# Side-chain swaps in a minibinder against a Thermoplasmata phosphatase family protein

The target was a low molecular weight phosphatase family protein from Thermoplasmata.

Target sequence: MCSVYFVCHGNTCRSPMAAEIFRQIAKANGADGVSIGSFGTEPCYPDNPNMKESREAAVTEIMGGLIELYRHRPKGIEGVDLKSEDLLVILNPGDMPALKEQIAETETMPRLIVWDIEDPFLEPLEKYIDSARAIKSAIERDLHLLLGD

Starting binder: NNSKRKLKRYLVSILNENGEVVLSQKISARTEEQALEKGLNSRPTQPLMPGQPYTATVQYLSKEAMKELEEEGKI

Folding the sequences together gives this model.
Amino acid sequence: MCSVYFVCHGNTCRSPMAAEIFRQIAKANGADGVSIGSFGTEPCYPDNPNMKESREAAVTEIMGGLIELYRHRPKGIEGVDLKSEDLLVILNPGDMPALKEQIAETETMPRLIVWDIEDPFLEPLEKYIDSARAIKSAIERDLHLLLGD
Amino acid sequence: NNSKRKLKRYLVSILNENGEVVLSQKISARTEEQALEKGLNSRPTQPLMPGQPYTATVQYLSKEAMKELEEEGKI
């Protein structure tokens, strides 16, 4: 069973949004059995309430479906059971060095896709929506890779 | 020398003048000193330090410590 993980720095904004957007797209494509998650290279706590509201509003604006983001808690690579058949989607190239160092400690060789999604941290809701829209577009472009075959 | 040490997880926390934790980060580093430096120079920490008195702490995250903090809802 292959999992797809979206990875950002803090696991508070971009990667949780990406996981939820992909969950909804996968379900709409009849692939609702896909294992989907997210983590951060250096997770941050607490999950700020205003950031929680902004990421939920942005995903709701773009997708319109039921949102599961309120249950999200930031976690790192140690919080997922990473396997070599898994796919990691890195949302910012700047996180790649830290991620590669962390992967090396797991003795796994997952596949990597690198995007470049603007970080909305400390920005207005409009920037969260911009990032969510970019994420949705990237998912649609790479859907065949994310769903496997 | 540090390049041969095992990568570890540390919890780097910032406390306000009332002793309340306002930010914690799981930081990957090879030493406690490296973890503190990384945490204090991180983007999430920068807005919290403009002229206000803050205390920083560093805690190595063993499996037991991580589980306890998760159960307490702190991470």

Every structure and effect described here was computed, and none was measured.

## Strand 2 and the outer loops

The first variant, K26→P, sent computed binding sharply down and could not be placed reliably on the target. In the binder's second strand, K26 had made a backbone hydrogen bond with target P43, rested against P43 and Y45, and formed a salt bridge with E78. Proline lacks a backbone NH and probably disrupted the strand pairing. The starting design remained the current lead.

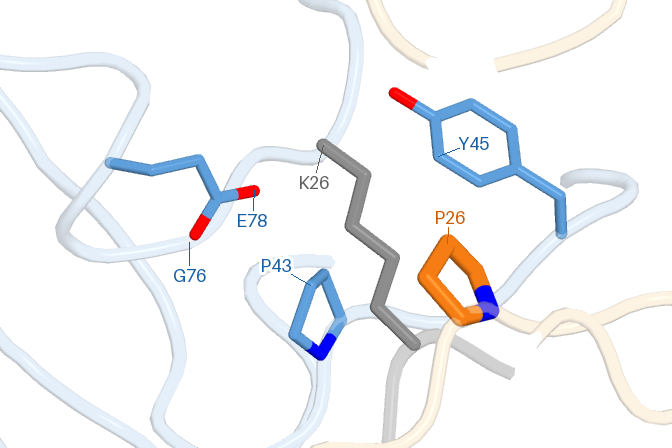
K26→P near target P43, Y45 and E78, with the old side chain gray, the new one orange and target residues blue, as in all close-ups. Throughout, dashed lines are the polar contacts of just the one model drawn; the text counts only contacts that most of the models share.

With L7→V/I75→V, computed binding also fell steeply, and the binding mode was uncertain. Both binder positions lie in loops: L7 had touched target E101, Q102 and E105, while I75 had leaned on Y45 and bonded to R73 through its backbone. The shorter valines may have filled these sites less well.

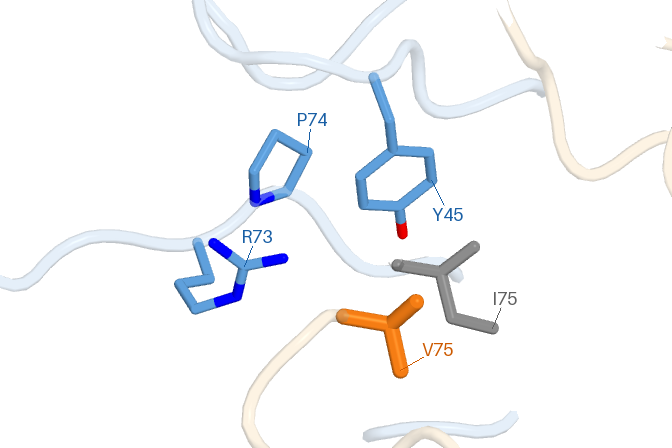
I75→V near target Y45 and R73, with the variant superposed on the earlier design's pose.

## Helices 2 and 3 and the C-terminus

R43→Y lowered computed binding. In the binder's helix 2, arginine had formed a salt bridge with target D119 and a hydrogen bond to the F121 backbone. Tyrosine touched both residues but made neither bond, and new contacts from binder Q25 and L48 apparently did not compensate.

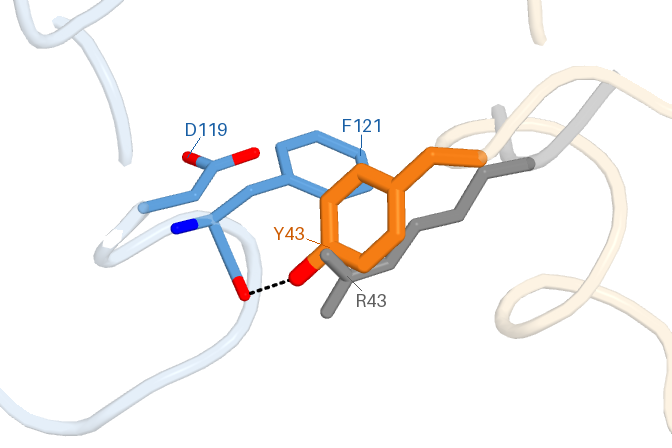
R43→Y beside target D119 and F121.

For P44→S/M66→I, computed binding went down. Binder P44 in helix 2 had sat against target C44 and F121, which the polar serine only grazed, along with H9. In helix 3, isoleucine lost methionine's contact with target E78. Either loss could have been responsible.

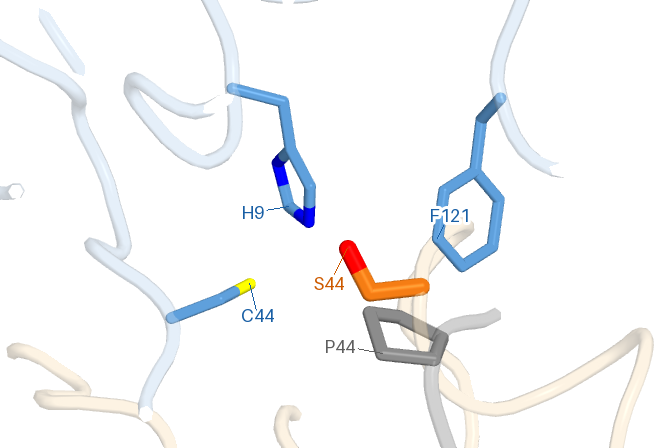
P44→S near target H9, C44 and F121.

I75→V on its own reduced computed binding. Valine kept the contact with target Y45 and the backbone bond to R73, so the contacts did not explain the drop. It was milder than with L7→V/I75→V, suggesting that L7→V had added a cost of its own.

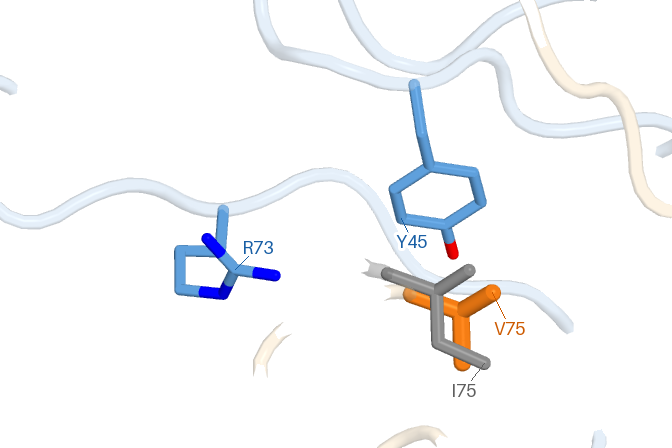
I75→V beside target Y45 and R73.

## Strand 2 and its supporting contacts

Under I27→V/L36→E, computed binding declined. The valine in strand 2 still lay against target E42, and binder position 36 in helix 1 had no persistent target contact before or after. The cause was unclear, though a charge replacing leucine might have unsettled the binder's fold.

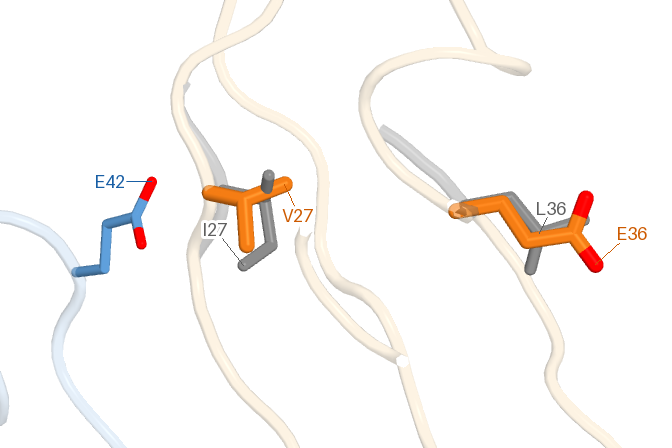
I27→V/L36→E, shown with target E42.

I27→R/I75→F brought computed binding far down and left no dependable model of the complex. The isoleucines had rested on target E42 and Y45, respectively. Arginine might in principle pair with E42, but either bulkier replacement could have been hard to accommodate.

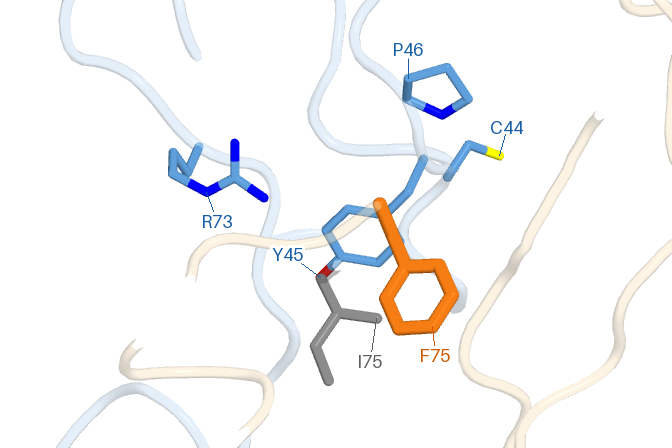
I75→F near target Y45, P46 and R73, with the variant overlaid on the earlier design's pose.

The variant L23→A/P44→A weakened computed binding. Binder L23 in strand 2 had brushed target C44, Y45 and P46, and alanine reached only the last two. Binder A44 held on to target C44 but lost F121. As with serine at this position, losing the proline ring's contact with F121 was a plausible contributor.

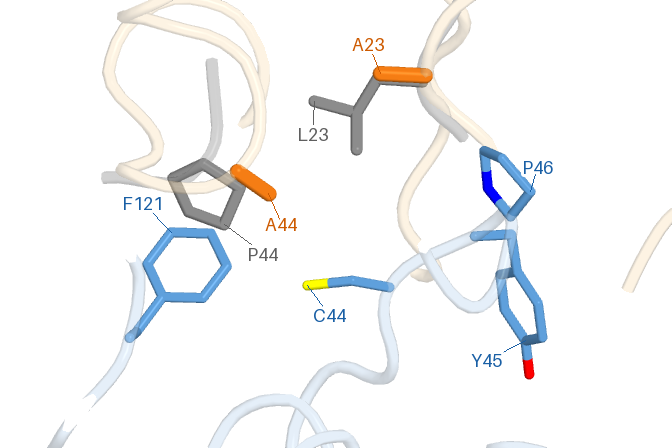
L23→A/P44→A near target C44, Y45, P46 and F121.

With S24→G/K26→R, computed binding dropped a long way. Binder G24 kept its backbone bond with target Y45, and R26 preserved lysine's contacts while adding a hydrogen bond to Y45 and closer contact with E78. However, binder R9 lost its bond to the target T41 backbone. Arginine may have crowded R9, or flexible glycine may have loosened the strand.

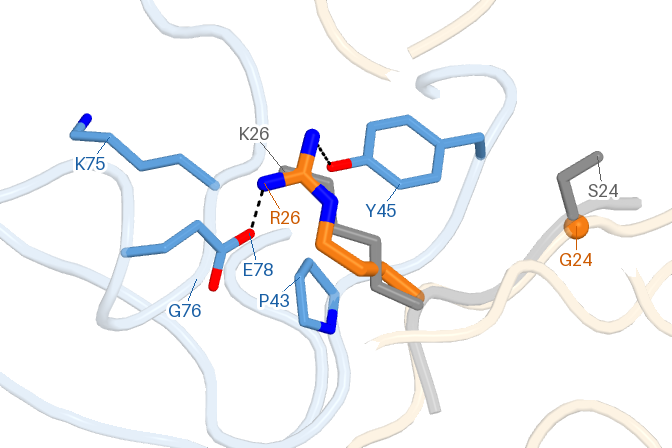
S24→G/K26→R near target P43, Y45 and E78.

K26→M raised computed binding. Methionine gave up the salt bridge with target E78 but retained the backbone bond to P43 and the contacts with P43 and Y45, whose rings probably suited an uncharged, flexible chain. Binder R9 now lay against E78, and binder S28 gained a backbone bond to target E42, although binder L7 and I27 lost some contact. This variant became the current lead.

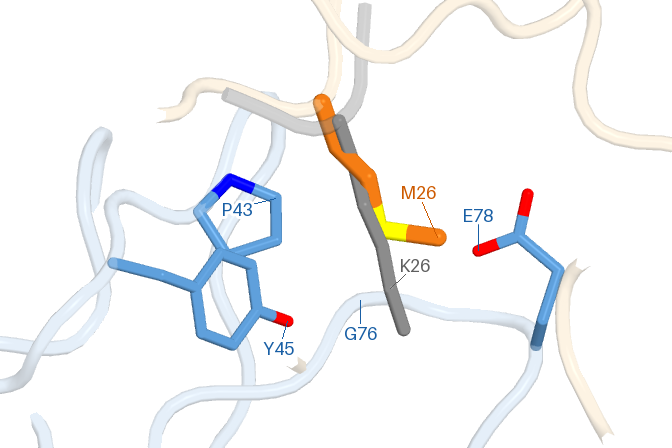
K26→M among target P43, Y45 and E78.

I27→N took computed binding down from that level. Asparagine sat closer to target E42 than isoleucine, which now only skimmed it. Yet binder S28 lost its backbone bond to E42, and binder P47 lost touch with target L122. Asparagine's low preference for strands may have shifted the binder.

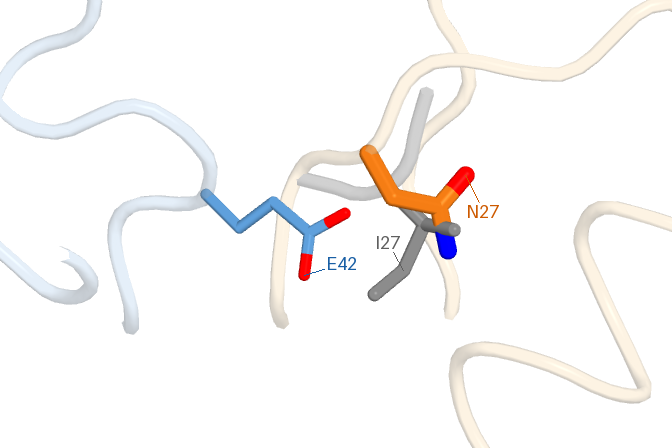
I27→N beside target E42.

V22→I/I27→M left computed binding essentially unchanged. Binder position 22 in strand 2 stayed in marginal contact with target P46. M27 settled against target E42 and binder Q25 bonded to its backbone, but binder P47 parted from target L122. These changes may have offset each other, and the current lead was kept.

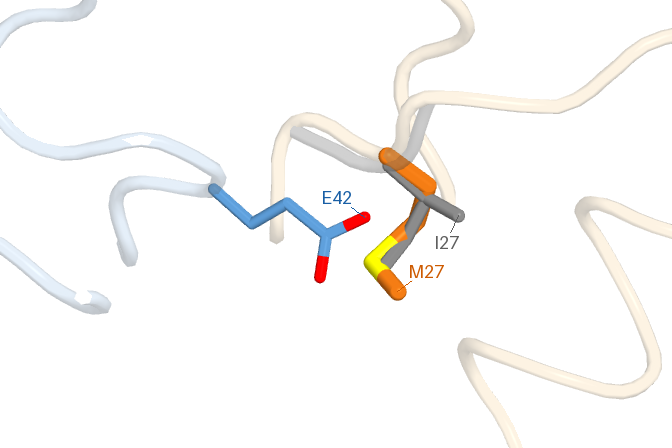
I27→M beside target E42.

For M26→E/K74→V, computed binding was much lower. Binder E26 kept the contacts with target P43 and Y45 and added a hydrogen bond to Y45, but placed a negative charge close to target E78. Repulsion was the likeliest cause, though the swap at binder loop position 74 also removed a faint contact with target R73.

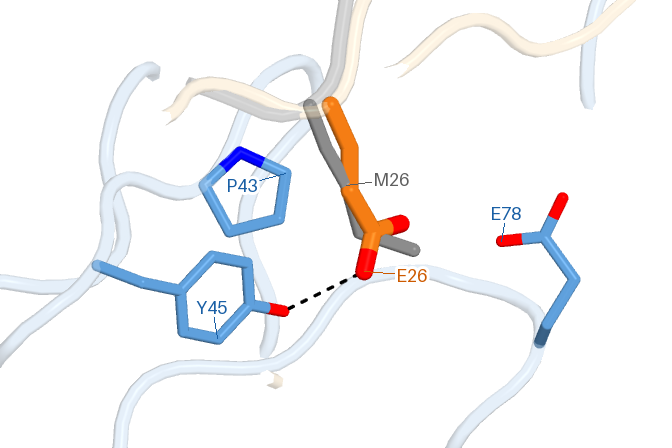
M26→E near target P43, Y45 and E78.

## Strand 1, the helices and the loops

R9→D/P44→N cut computed binding severely, and no trustworthy placement emerged. In strand 1, binder R9 had bonded to the target T41 backbone and formed a salt bridge with E78, which a short, acidic aspartate would be expected to repel. The proline that met target C44 and F121 was also gone, so the blame could not be divided.

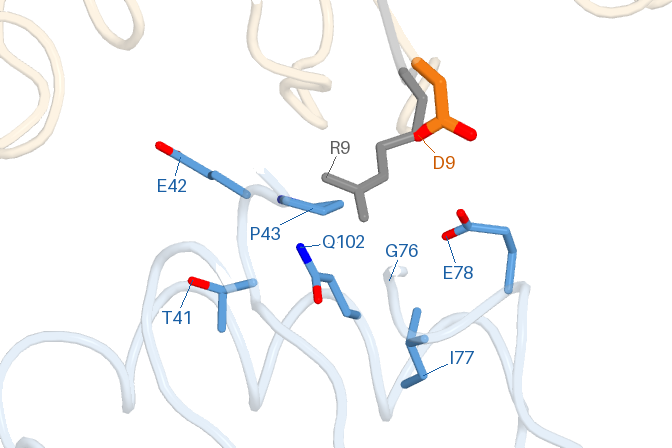
R9→D near target T41, E42 and E78.

With P47→K/E70→Q, computed binding went up. In helix 2, proline had touched only target L122, whereas lysine lay along F121 and L122 and formed a salt bridge with E123. Strand 2 also engaged further: binder V22 made a backbone bond with target D47, and L23 and S24 met target P46 and Y45. Binder R43 lost some contact with F121.

Binder position 70 in helix 3 made no lasting target contact in either form. Lysine was thus the more obvious explanation, but removing a negative charge near an acidic surface could also have helped. Both swaps were carried into the current lead.

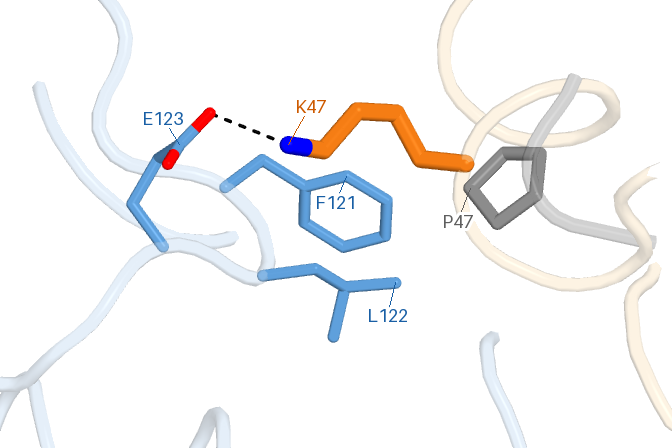
P47→K near target F121, L122 and E123, with the preceding binder superposed on the variant's pose.

M66→A pushed computed binding down. Alanine still touched target E78, and binder Q70 gained contacts with target K75 and G76, but the recently added contacts of binder residues 22 to 24 disappeared. The shorter side chain may have let helix 3 move inward at the expense of the strand pairing.

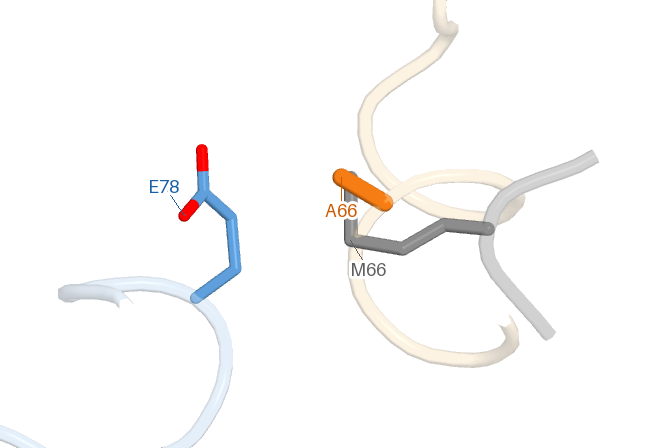
M66→A beside target E78.

After L7→F/P50→E, computed binding rose. Binder L7 had by then touched only target E101, while phenylalanine lay against Q102 and E105 in the target helix. Its broad ring plausibly covered their side chains better. Binder loop position 50 had no sustained target contact as either residue, but its share could not be isolated. This variant became the current lead.

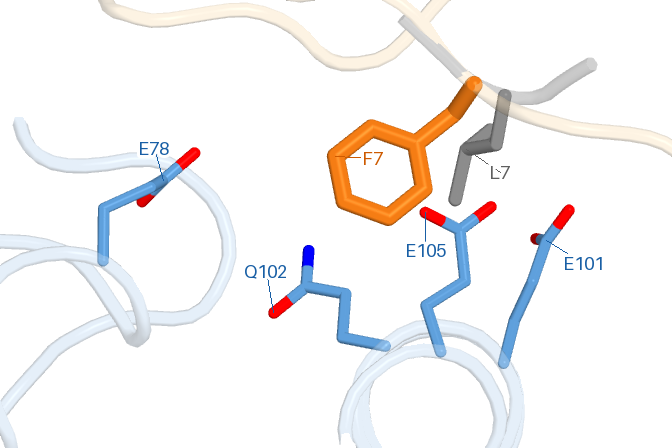
L7→F near target E101, Q102 and E105.

## The whole interface

The best design overall carried L7→F/K26→M/P47→K/P50→E/E70→Q. Its computed binding was far above that of the starting binder, and its interface was predicted with confidence.

Final binder: NNSKRKFKRYLVSILNENGEVVLSQMISARTEEQALEKGLNSRPTQKLMEGQPYTATVQYLSKEAMKELQEEGKI

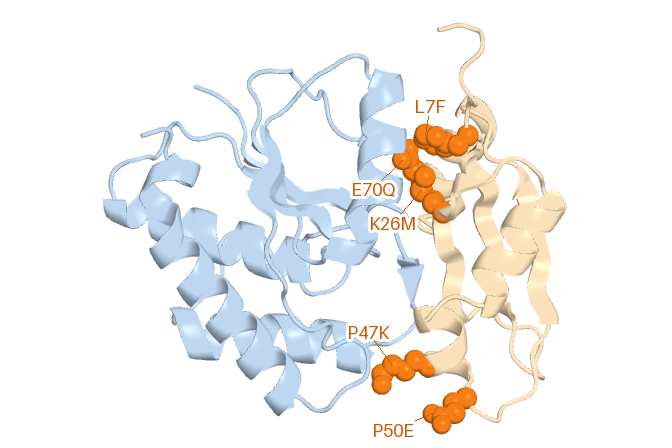
The final complex, with the target pale blue, the binder pale orange and side chains that differ from the start as orange spheres.

The predictions favored a binder strand running along target residues 42 to 47, held by backbone bonds from binder positions 22, 24, 26 and 28. Position 26 did best with uncharged methionine against target P43 and Y45, while position 27 appeared to tolerate isoleucine or methionine. Around this strand, the favored design placed positive side chains at the target's acids: binder R9 at E78, K38 at E42, R43 at D119 and K47 at E123. It also used nonpolar side chains, with binder F7 against target Q102 and E105, P44 against C44 and F121, M66 in helix 3, and I75 against Y45.

Single swaps argued against proline at binder position 26, asparagine at 27, tyrosine at 43, and shorter side chains at 66 or 75. Paired swaps suggested, less firmly, avoiding acids near target E78, replacement of binder P44, and S24→G together with K26→R. Added hydrogen bonds alone were no reliable guide to stronger predicted binding.